Scientist: The target is a DUF771 domain-containing protein, and the site is a mostly helical surface with adjoining loops and a strand.

Target: MAATVQVVIDETYLQKEVSRQVNERLADMGIGTWWDMKRLQYETSRSYDWLIEYVICDPRVQKFAKQKNNRWLFKAKEMKEFLNKYFEEL

Starting antibody Fv: VH: EVQLVESGGGLVQPGKSLKLSCEASGFTISNREMHWVRQAPGRGLESVAYINGYSNIMKYADAVKGRFTVSRDNAKNLLFLQMNILKSEDTAMYYCARLSHLGNYWGQGTMVTVSS VL: DIQMTQSPSSLPASLGDRVTINCQASQDVDYLLNWYQQKPGKAPKLLIYYVDNLEDGVPSRFSGSGSGRDSSFTISSLESEDIGSYYCQQKLDMLRTFGPGTKLEIK

Folding the sequences together gives this model.
Amino acid sequence: MAATVQVVIDETYLQKEVSRQVNERLADMGIGTWWDMKRLQYETSRSYDWLIEYVICDPRVQKFAKQKNNRWLFKAKEMKEFLNKYFEEL
Amino acid sequence: EVQLVESGGGLVQPGKSLKLSCEASGFTISNREMHWVRQAPGRGLESVAYINGYSNIMKYADAVKGRFTVSRDNAKNLLFLQMNILKSEDTAMYYCARLSHLGNYWGQGTMVTVSS
Amino acid sequence: DIQMTQSPSSLPASLGDRVTINCQASQDVDYLLNWYQQKPGKAPKLLIYYVDNLEDGVPSRFSGSGSGRDSSFTISSLESEDIGSYYCQQKLDMLRTFGPGTKLEIK
């Protein structure tokens, strides 16, 4: 006579774990809430000077860019959308 | 050949106004950051004003804020510095410049002397 | 306002000497620091950008190093044409700020 073992998966735990892993992957991809200049340089392969002149100072970008203590912050989703459009304008 | 040529300097009394011009040739100033930098006789370099390519961001040294205004005419490839309420400490050679590693350009300067 | 200092203010040196000029910023400017040379009666000339990148046409005897608040500029073997004043410049602030300068003299 063999004993039967059953594994019960907690659906709530699974949903939380999947959500956690998705958020972790998004963070690893650098699709966070905000980007800084180093991230923008990484994503574009452009110098600081280039980004200031041609991206950051663009009035469309200024709607979602902030500067505090001489440091730039950008809303990540809006910047990515802008860069996709900007590529086609080059 | 890239050139920046400043003009409009001269001798002026304290409290008066002067407008400097800078004509660029060999490149366009459109979409490019431009600067005014000054140097008092025998002294170091001092940034005075900054304007971005879209003319929506302008920055000024504290010593000139409220008195000086930078502006540009992209169609004529011109940069300007309106200097009001001039003081003796504004006496300097004034340079028009682009301060980018993508193109670092300086004019010859125009001398402004503020003296009674 | 980002304040810049340089040392020394005046630097007499002999031909062939290794020369070092130091620059200090009042706050962390990361790698956003340039070096300029100015010869008497001339406009400044960019030598080094982003701390350690040589501008095109600049001799390899010039170099830069550092980060954050402290940077330095070195001439490995001084030549007579290197006479002039040297300025560091931060570019973290869009306006820019120059150091007070170092006058390099031969002898």
């Amino acid at each position: 006579m063999a004993a039967t073992v059953q594994v019960v998966i907690d659906e709530t735990y699974l949903q939380k774990e999947v959500s956690r892993q998705v958020n972790e992957r998004l963070a690893d991809m650098g699709i966070g809430t905000w980007w800084d200049m180093k991230r923008l340089q990484y994503e574009t392969s452009r110098s600081y000077d280039w980004l200031i002149e041609y991206v950051i100072c663009d009035p469309r970008v200024q709607k979602f860019a902030k500067q505090k203590n001489n440091r730039w912050l950008f809303k990540a989703k809006e910047m990515k959308e802008f860069l996709n459009k900007y590529f086609e304008e080059l | 050949e890239v050139q920046l040529v400043e003009s409009g300097g001269g001798l002026v009394q304290p409290g008066k106004s002067l407008k400097l011009s800078c004509e660029a040739s060999g490149f366009t100033i459109s979409n490019r950051e431009m600067h005014w930098v000054r140097q008092a006789p025998g002294r170091g370099l001092e940034s005075v004003a900054y304007i971005n390519g879209y003319s929506n961001i302008m920055k000024y040294a504290d010593a000139v804020k409220g008195r000086f205004t930078v502006s540009r005419d992209n169609a004529k490839n011109l940069l300007f510095l309106q200097m009001n309420i001039l003081k003796s400490e504004d006496t300097a050679m004034y340079y028009c410049a682009r301060l980018s590693h993508l193109g670092n350009y300086w004019g010859q300067g125009t001398m402004v002397t503020v003296s009674s | 306002d980002i304040q810049m200092t340089q040392s020394p203010s005046s630097l007499p040196a002999s031909l062939g000497d290794r020369v070092t000029i130091n620059c200090q910023a009042s706050q962390d400017v990361d790698y956003l620091l340039n070096w300029y040379q100015q010869k008497p009666g001339k406009a400044p000339k960019l030598l080094i950008y982003y701390v350690d990148n040589l501008e095109d046409g600049v001799p390899s005897r010039f170099s830069g190093s550092g980060s954050g608040r402290d940077s330095s500029f070195t001439i490995s073997s001084l030549e007579s044409e290197d006479i002039g004043s040297y300025y560091c410049q931060q570019k973290l602030d869009m306006l820019r700020t120059f150091g007070p300068g170092t006058k390099l003299e031969i002898k």

Colleague: All structures and binding outcomes here are predicted, not measured. Antibody residues carry HC or LC for heavy or light chain, and the rest belong to the target. Numbering is sequential along each chain.

Scientist: Take N to F at HC position 52, which rests against C57, and D to Y at LC position 30, which salt-bridges K38. Is this a gain-of-binding variant?

Colleague: No, predicted binding falls sharply, and no reliable pose emerges. The lost charge pair or the added bulk could be responsible.

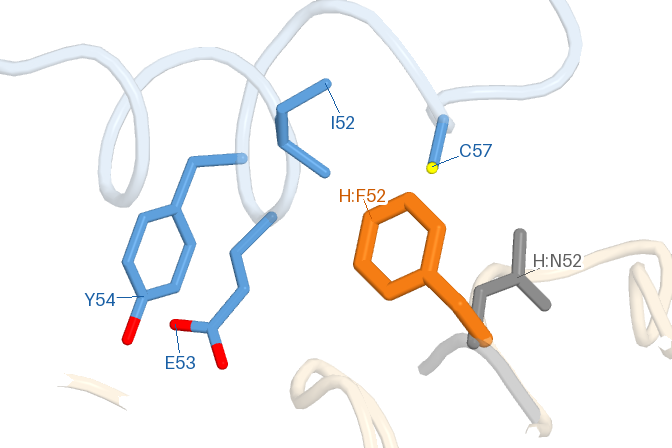
N to F at HC position 52, overlaid on the earlier pose near I52, E53, Y54 and C57, with the old side chain gray, the new orange and target residues blue. Each close-up shows one of several predicted models, with close polar atoms joined by dashes; the description keeps to bonds found in a majority of the models.

Scientist: HC S100 hydrogen-bonds to D49. Is S to N at position 100 a gain-of-affinity substitution?

Colleague: Yes, predicted affinity improves, and this becomes the working design. Asparagine lies against D49 without that hydrogen bond, and a few contacts elsewhere disappear, so the contacts don't explain the gain.

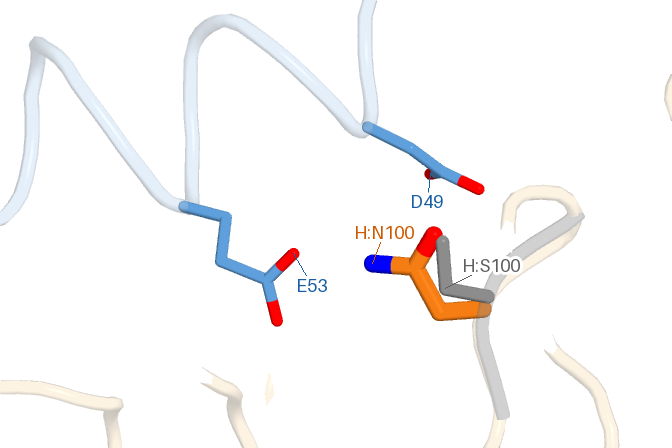
S to N at HC position 100, beside D49 and E53.

Scientist: Consider N to R at HC position 52, against C57; I to Y at HC position 57, grazing C57 and Q62; and L to E at LC position 92, against N70 and R71. Does this variant lose affinity?

Colleague: Yes, much predicted affinity is lost. HC R52 reaches W72 and LC E92 salt-bridges R71, but hydrogen bonds to E53, C57 and R71 vanish elsewhere. Accommodating the new side chains may disturb their neighbours.

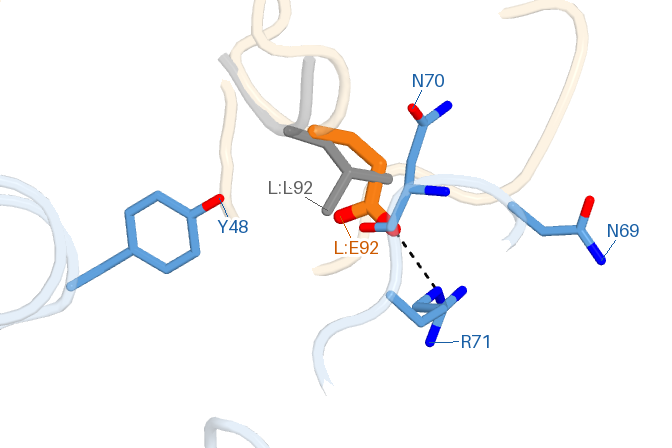
L to E at LC position 92, with Y48, N69, N70 and R71.

Scientist: HC N31 brushes E53 and Y54, HC N52 meets C57, and LC Y31 hydrogen-bonds to Q41. Would changing them to S, F and W, respectively, tighten or loosen the grip?

Colleague: Loosen it greatly, in the prediction, with no dependable pose. Every variant enlarging HC N52 has fared badly, suggesting limited room, though none isolates it.

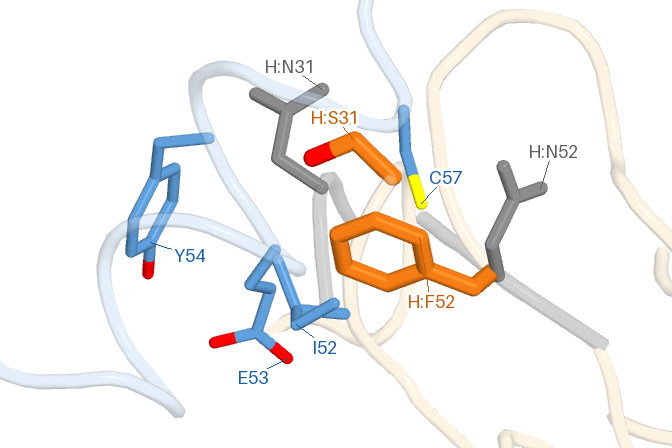
N to F at HC position 52 and N to S at HC position 31, overlaid on the earlier pose near I52, E53, Y54 and C57.

Scientist: HC E33 makes a backbone hydrogen bond with E53, despite their like charges. True or false: E to D there, with L to I at LC position 92, against N70 and R71, weakens binding.

Colleague: True, it is predicted to weaken. HC D33 keeps both the bond and the repulsion. LC I92 gains backbone bonds to Y48 and Q67 but no longer leans on R71, so its earlier branching may fit less well.

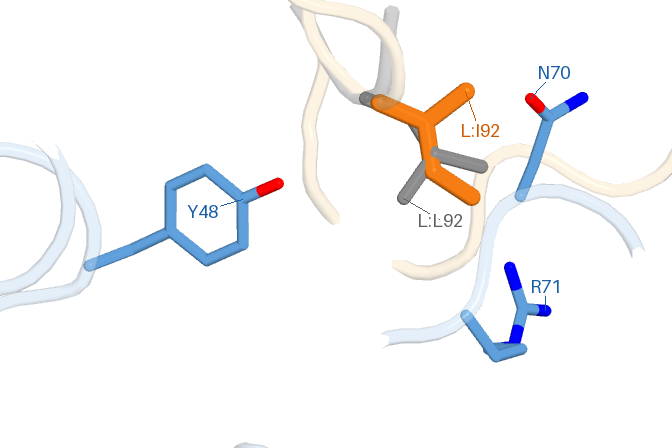
L to I at LC position 92, near Y48, N70 and R71.

Scientist: HC R32 rests on E53, while HC H101 hydrogen-bonds to S47 and, through backbone, D49. What is the net effect of R to S at position 32 and H to T at position 101?

Colleague: A net gain in predicted binding, so both join the working design. HC S32 hardly reaches E53. HC T101 gives up S47 but keeps the backbone bond and adds another hydrogen bond to D49. Its small hydroxyl side chain may suit that acid, though either substitution could be helping.

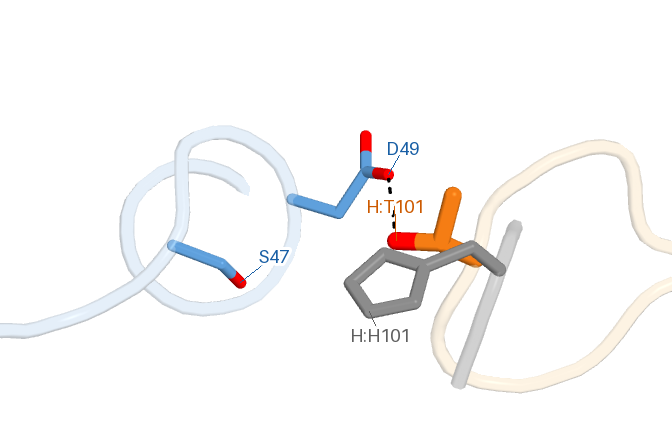
H to T at HC position 101, beside S47 and D49.

Scientist: Now take S to H at HC position 32, grazing E53; E to M at HC position 33, backbone-bonded to E53; and L to H at LC position 92, against N70 and R71. Should this count as a gain-of-binding variant?

Colleague: No, computed binding drops steeply, and the pose is too uncertain to say why. Removing an acid near D49 and E53 sounds helpful, but doesn't rescue this combination.

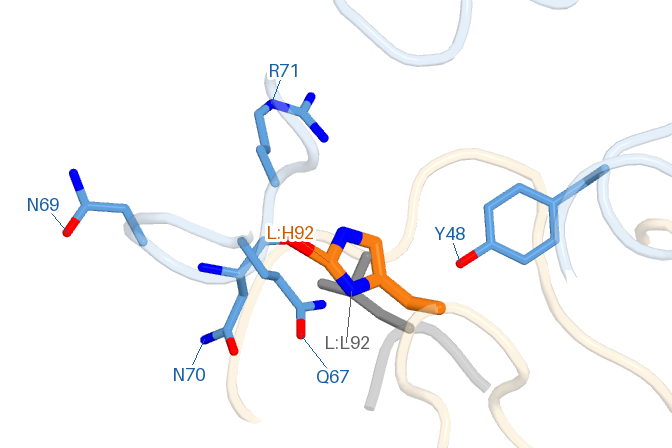
L to H at LC position 92, among Y48, Q67, N69, N70 and R71.

Scientist: What about S back to R at HC position 32, grazing E53; V to T at LC position 51, without stable contact; and K to R at LC position 91, salt-bridged to D49? Is that a gain in affinity?

Colleague: Yes, modelled affinity improves, and all three carry forward. LC R91 keeps the bridge and also lies against Y48 and D49, whereas HC R32 only skims the target and LC T51 makes no lasting contact. Arginine's broad, flat charged group is a plausible cause, though not isolated.

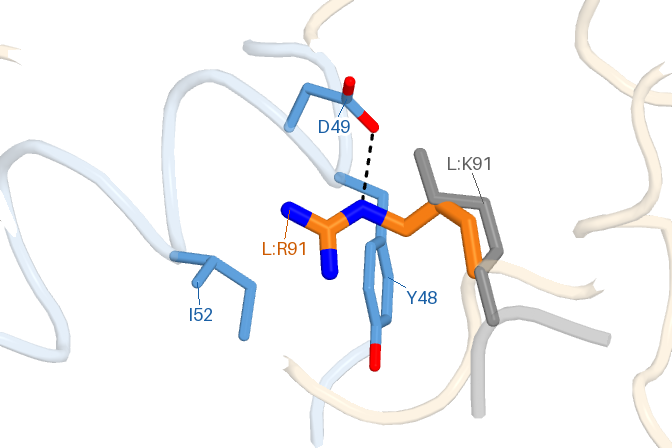
K to R at LC position 91, with Y48, D49 and I52.

Scientist: HC I57 touches Q62, LC D28 holds R71 by salt bridge and backbone bond, and LC R91 engages Y48 and D49. Does changing them to V, S and S, respectively, lose affinity?

Colleague: Yes, predicted affinity falls and the pose moves. HC V57 meets Q67 instead, LC S28 loses steady contact, and LC S91 merely brushes Y48. Losing two salt bridges probably contributes.

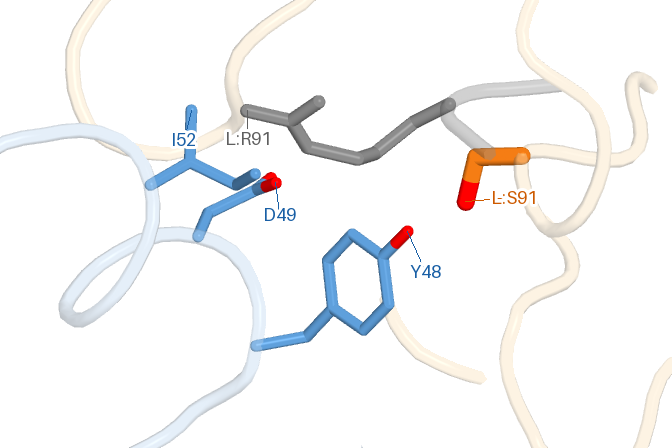
R to S at LC position 91, with Y48, D49 and I52.

Scientist: Consider T to H at HC position 101, on D49; Y to K at LC position 31, bonded to Q41; and D to Y at LC position 93, skimming N70. Would the grip tighten or loosen?

Colleague: It is predicted to loosen greatly. HC H101 regains S47, and LC Y93 touches Q67 and bonds to N70, but LC K31 lets go of Q41. That loss, or giving up the threonine, may outweigh the additions.

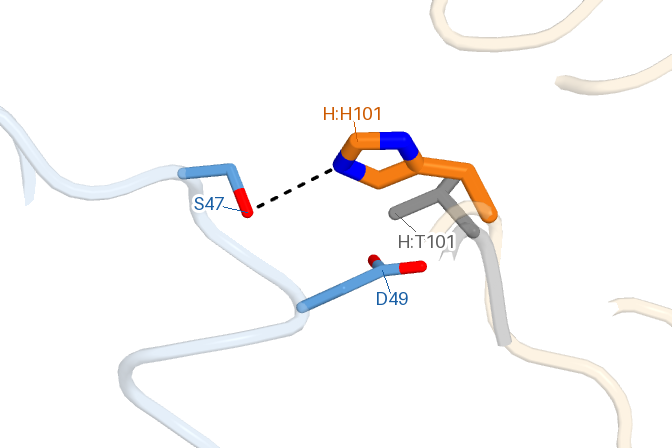
T to H at HC position 101, beside S47 and D49.

Scientist: LC D30 salt-bridges K38. True or false: D to L at position 30 makes a weaker binder.

Colleague: True, far weaker in the prediction. The pose shifts, leaving leucine against A76 and K80, and HC Y54 loses hydrogen bonds. The charge pair likely anchors the orientation, which also fits the earlier variant with tyrosine here.

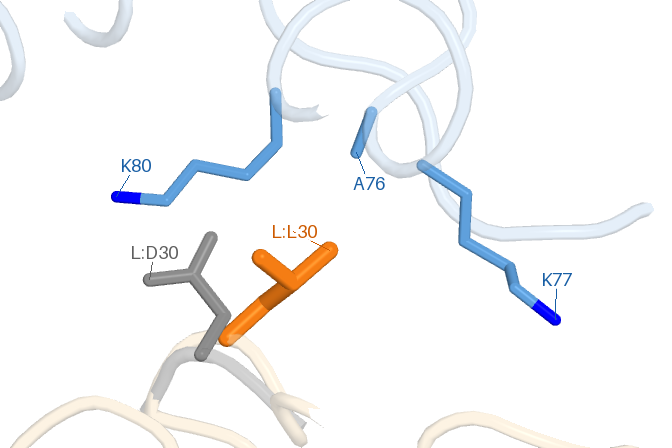
D to L at LC position 30, with the old binder overlaid on the new pose near A76, K77 and K80.

Scientist: LC Y50 touches S47 and hydrogen-bonds to D49, LC L92 meets Y48, N70 and R71, and LC M94 nestles against I52 and W72. What is the net effect of changing them to Q, K and Q, respectively?

Colleague: A large net loss in expected binding, with no trustworthy pose. Polar replacements probably sacrifice aromatic and hydrophobic packing, and lysine may repel R71.

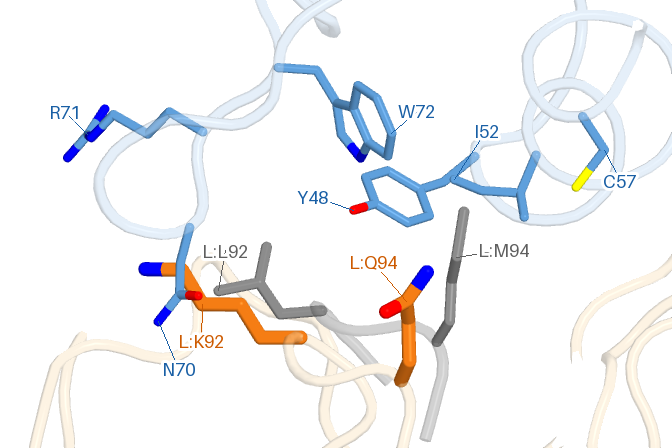
L to K at LC position 92 and M to Q at LC position 94, near Y48, I52, N70, R71 and W72.

Scientist: HC Y54 covers C57, D58 and P59, hydrogen-bonding to D58 and the backbone of the target's own Y54. Is Y to A at HC position 54 a gain-of-binding variant?

Colleague: No, it loses predicted binding. Alanine retains only P59, presumably because a methyl group can replace neither the ring's surface nor the hydroxyl's bonding.

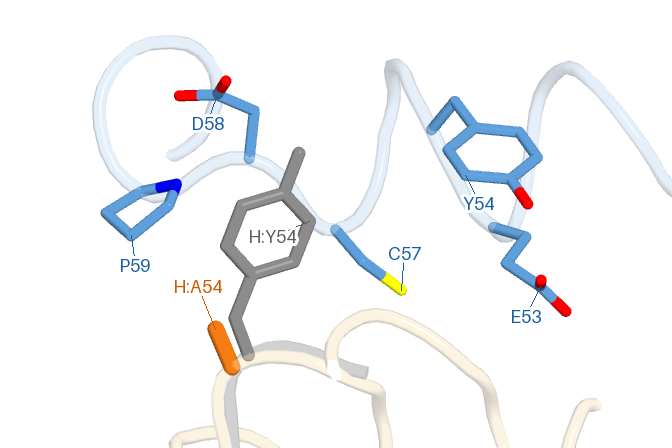
Y to A at HC position 54, near target E53, Y54, C57, D58 and P59.

Scientist: LC D93 just reaches N70. Is D to E at position 93 a gain-of-affinity substitution?

Colleague: No, predicted affinity is about unchanged, so the working design keeps aspartate. The longer glutamate hydrogen-bonds to N70, but losses elsewhere, including the bridge from LC D28 to R71, may cancel that.

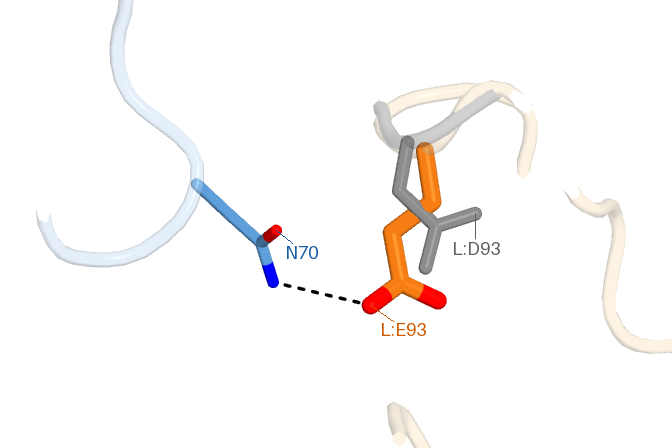
D to E at LC position 93, beside N70.

Scientist: Take Y to K at LC position 31, bonded to Q41, and R to L at LC position 96, grazing D49. Does this variant lose affinity?

Colleague: Yes, the predicted loss is large. Neither new residue holds a contact. Both variants with LC K31 lose the Q41 bond and fare badly, suggesting the tyrosine matters, although removing a positive charge near D49 could also hurt.

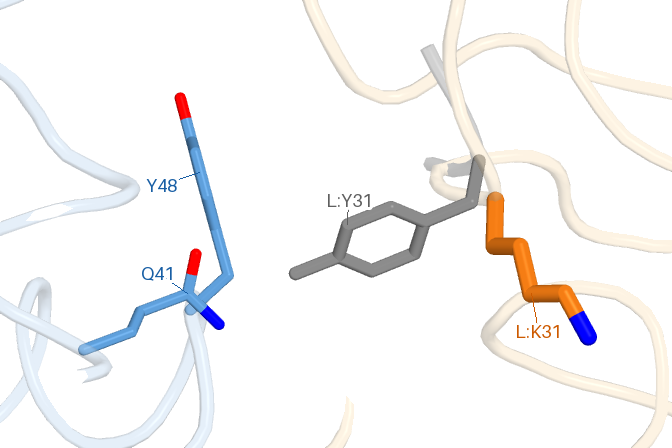
Y to K at LC position 31, near Q41 and Y48.

Scientist: Which design comes out best overall?

Colleague: The one combining S to N at HC position 100, H to T at HC position 101, V to T at LC position 51 and K to R at LC position 91. Its predicted binding is far better than the start's, with a confidently modelled interface.

Final design: VH: EVQLVESGGGLVQPGKSLKLSCEASGFTISNREMHWVRQAPGRGLESVAYINGYSNIMKYADAVKGRFTVSRDNAKNLLFLQMNILKSEDTAMYYCARLNTLGNYWGQGTMVTVSS VL: DIQMTQSPSSLPASLGDRVTINCQASQDVDYLLNWYQQKPGKAPKLLIYYTDNLEDGVPSRFSGSGSGRDSSFTISSLESEDIGSYYCQQRLDMLRTFGPGTKLEIK

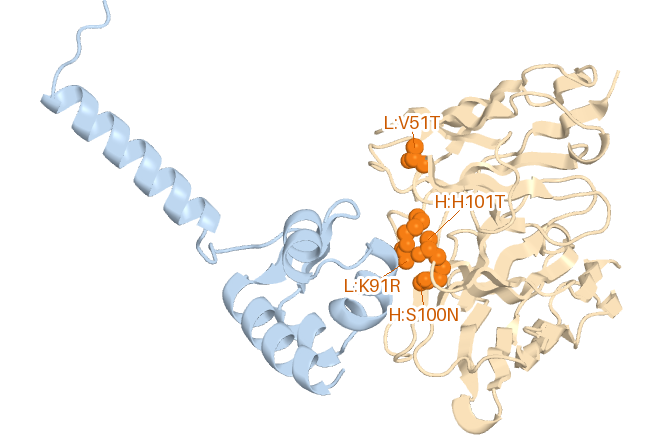
The whole final complex, with the target pale blue, the binder pale orange and substituted side chains as orange spheres.

Scientist: So what does this target want from a binder?

Colleague: The predictions favor surrounding D49 with compact polar side chains at HC positions 100 and 101, arginine at LC position 91 and tyrosine at LC position 50. Single substitutions support an acid at LC position 30 for K38 and tyrosine at HC position 54 over C57 to P59.

With less direct evidence, they favor keeping LC D28 for R71, LC Y31 for Q41, and hydrophobic LC L92 and LC M94. HC R98 also pairs with E53, though it is never varied. They argue against bulk at HC position 52 and against trading established salt bridges or packing for new contacts elsewhere.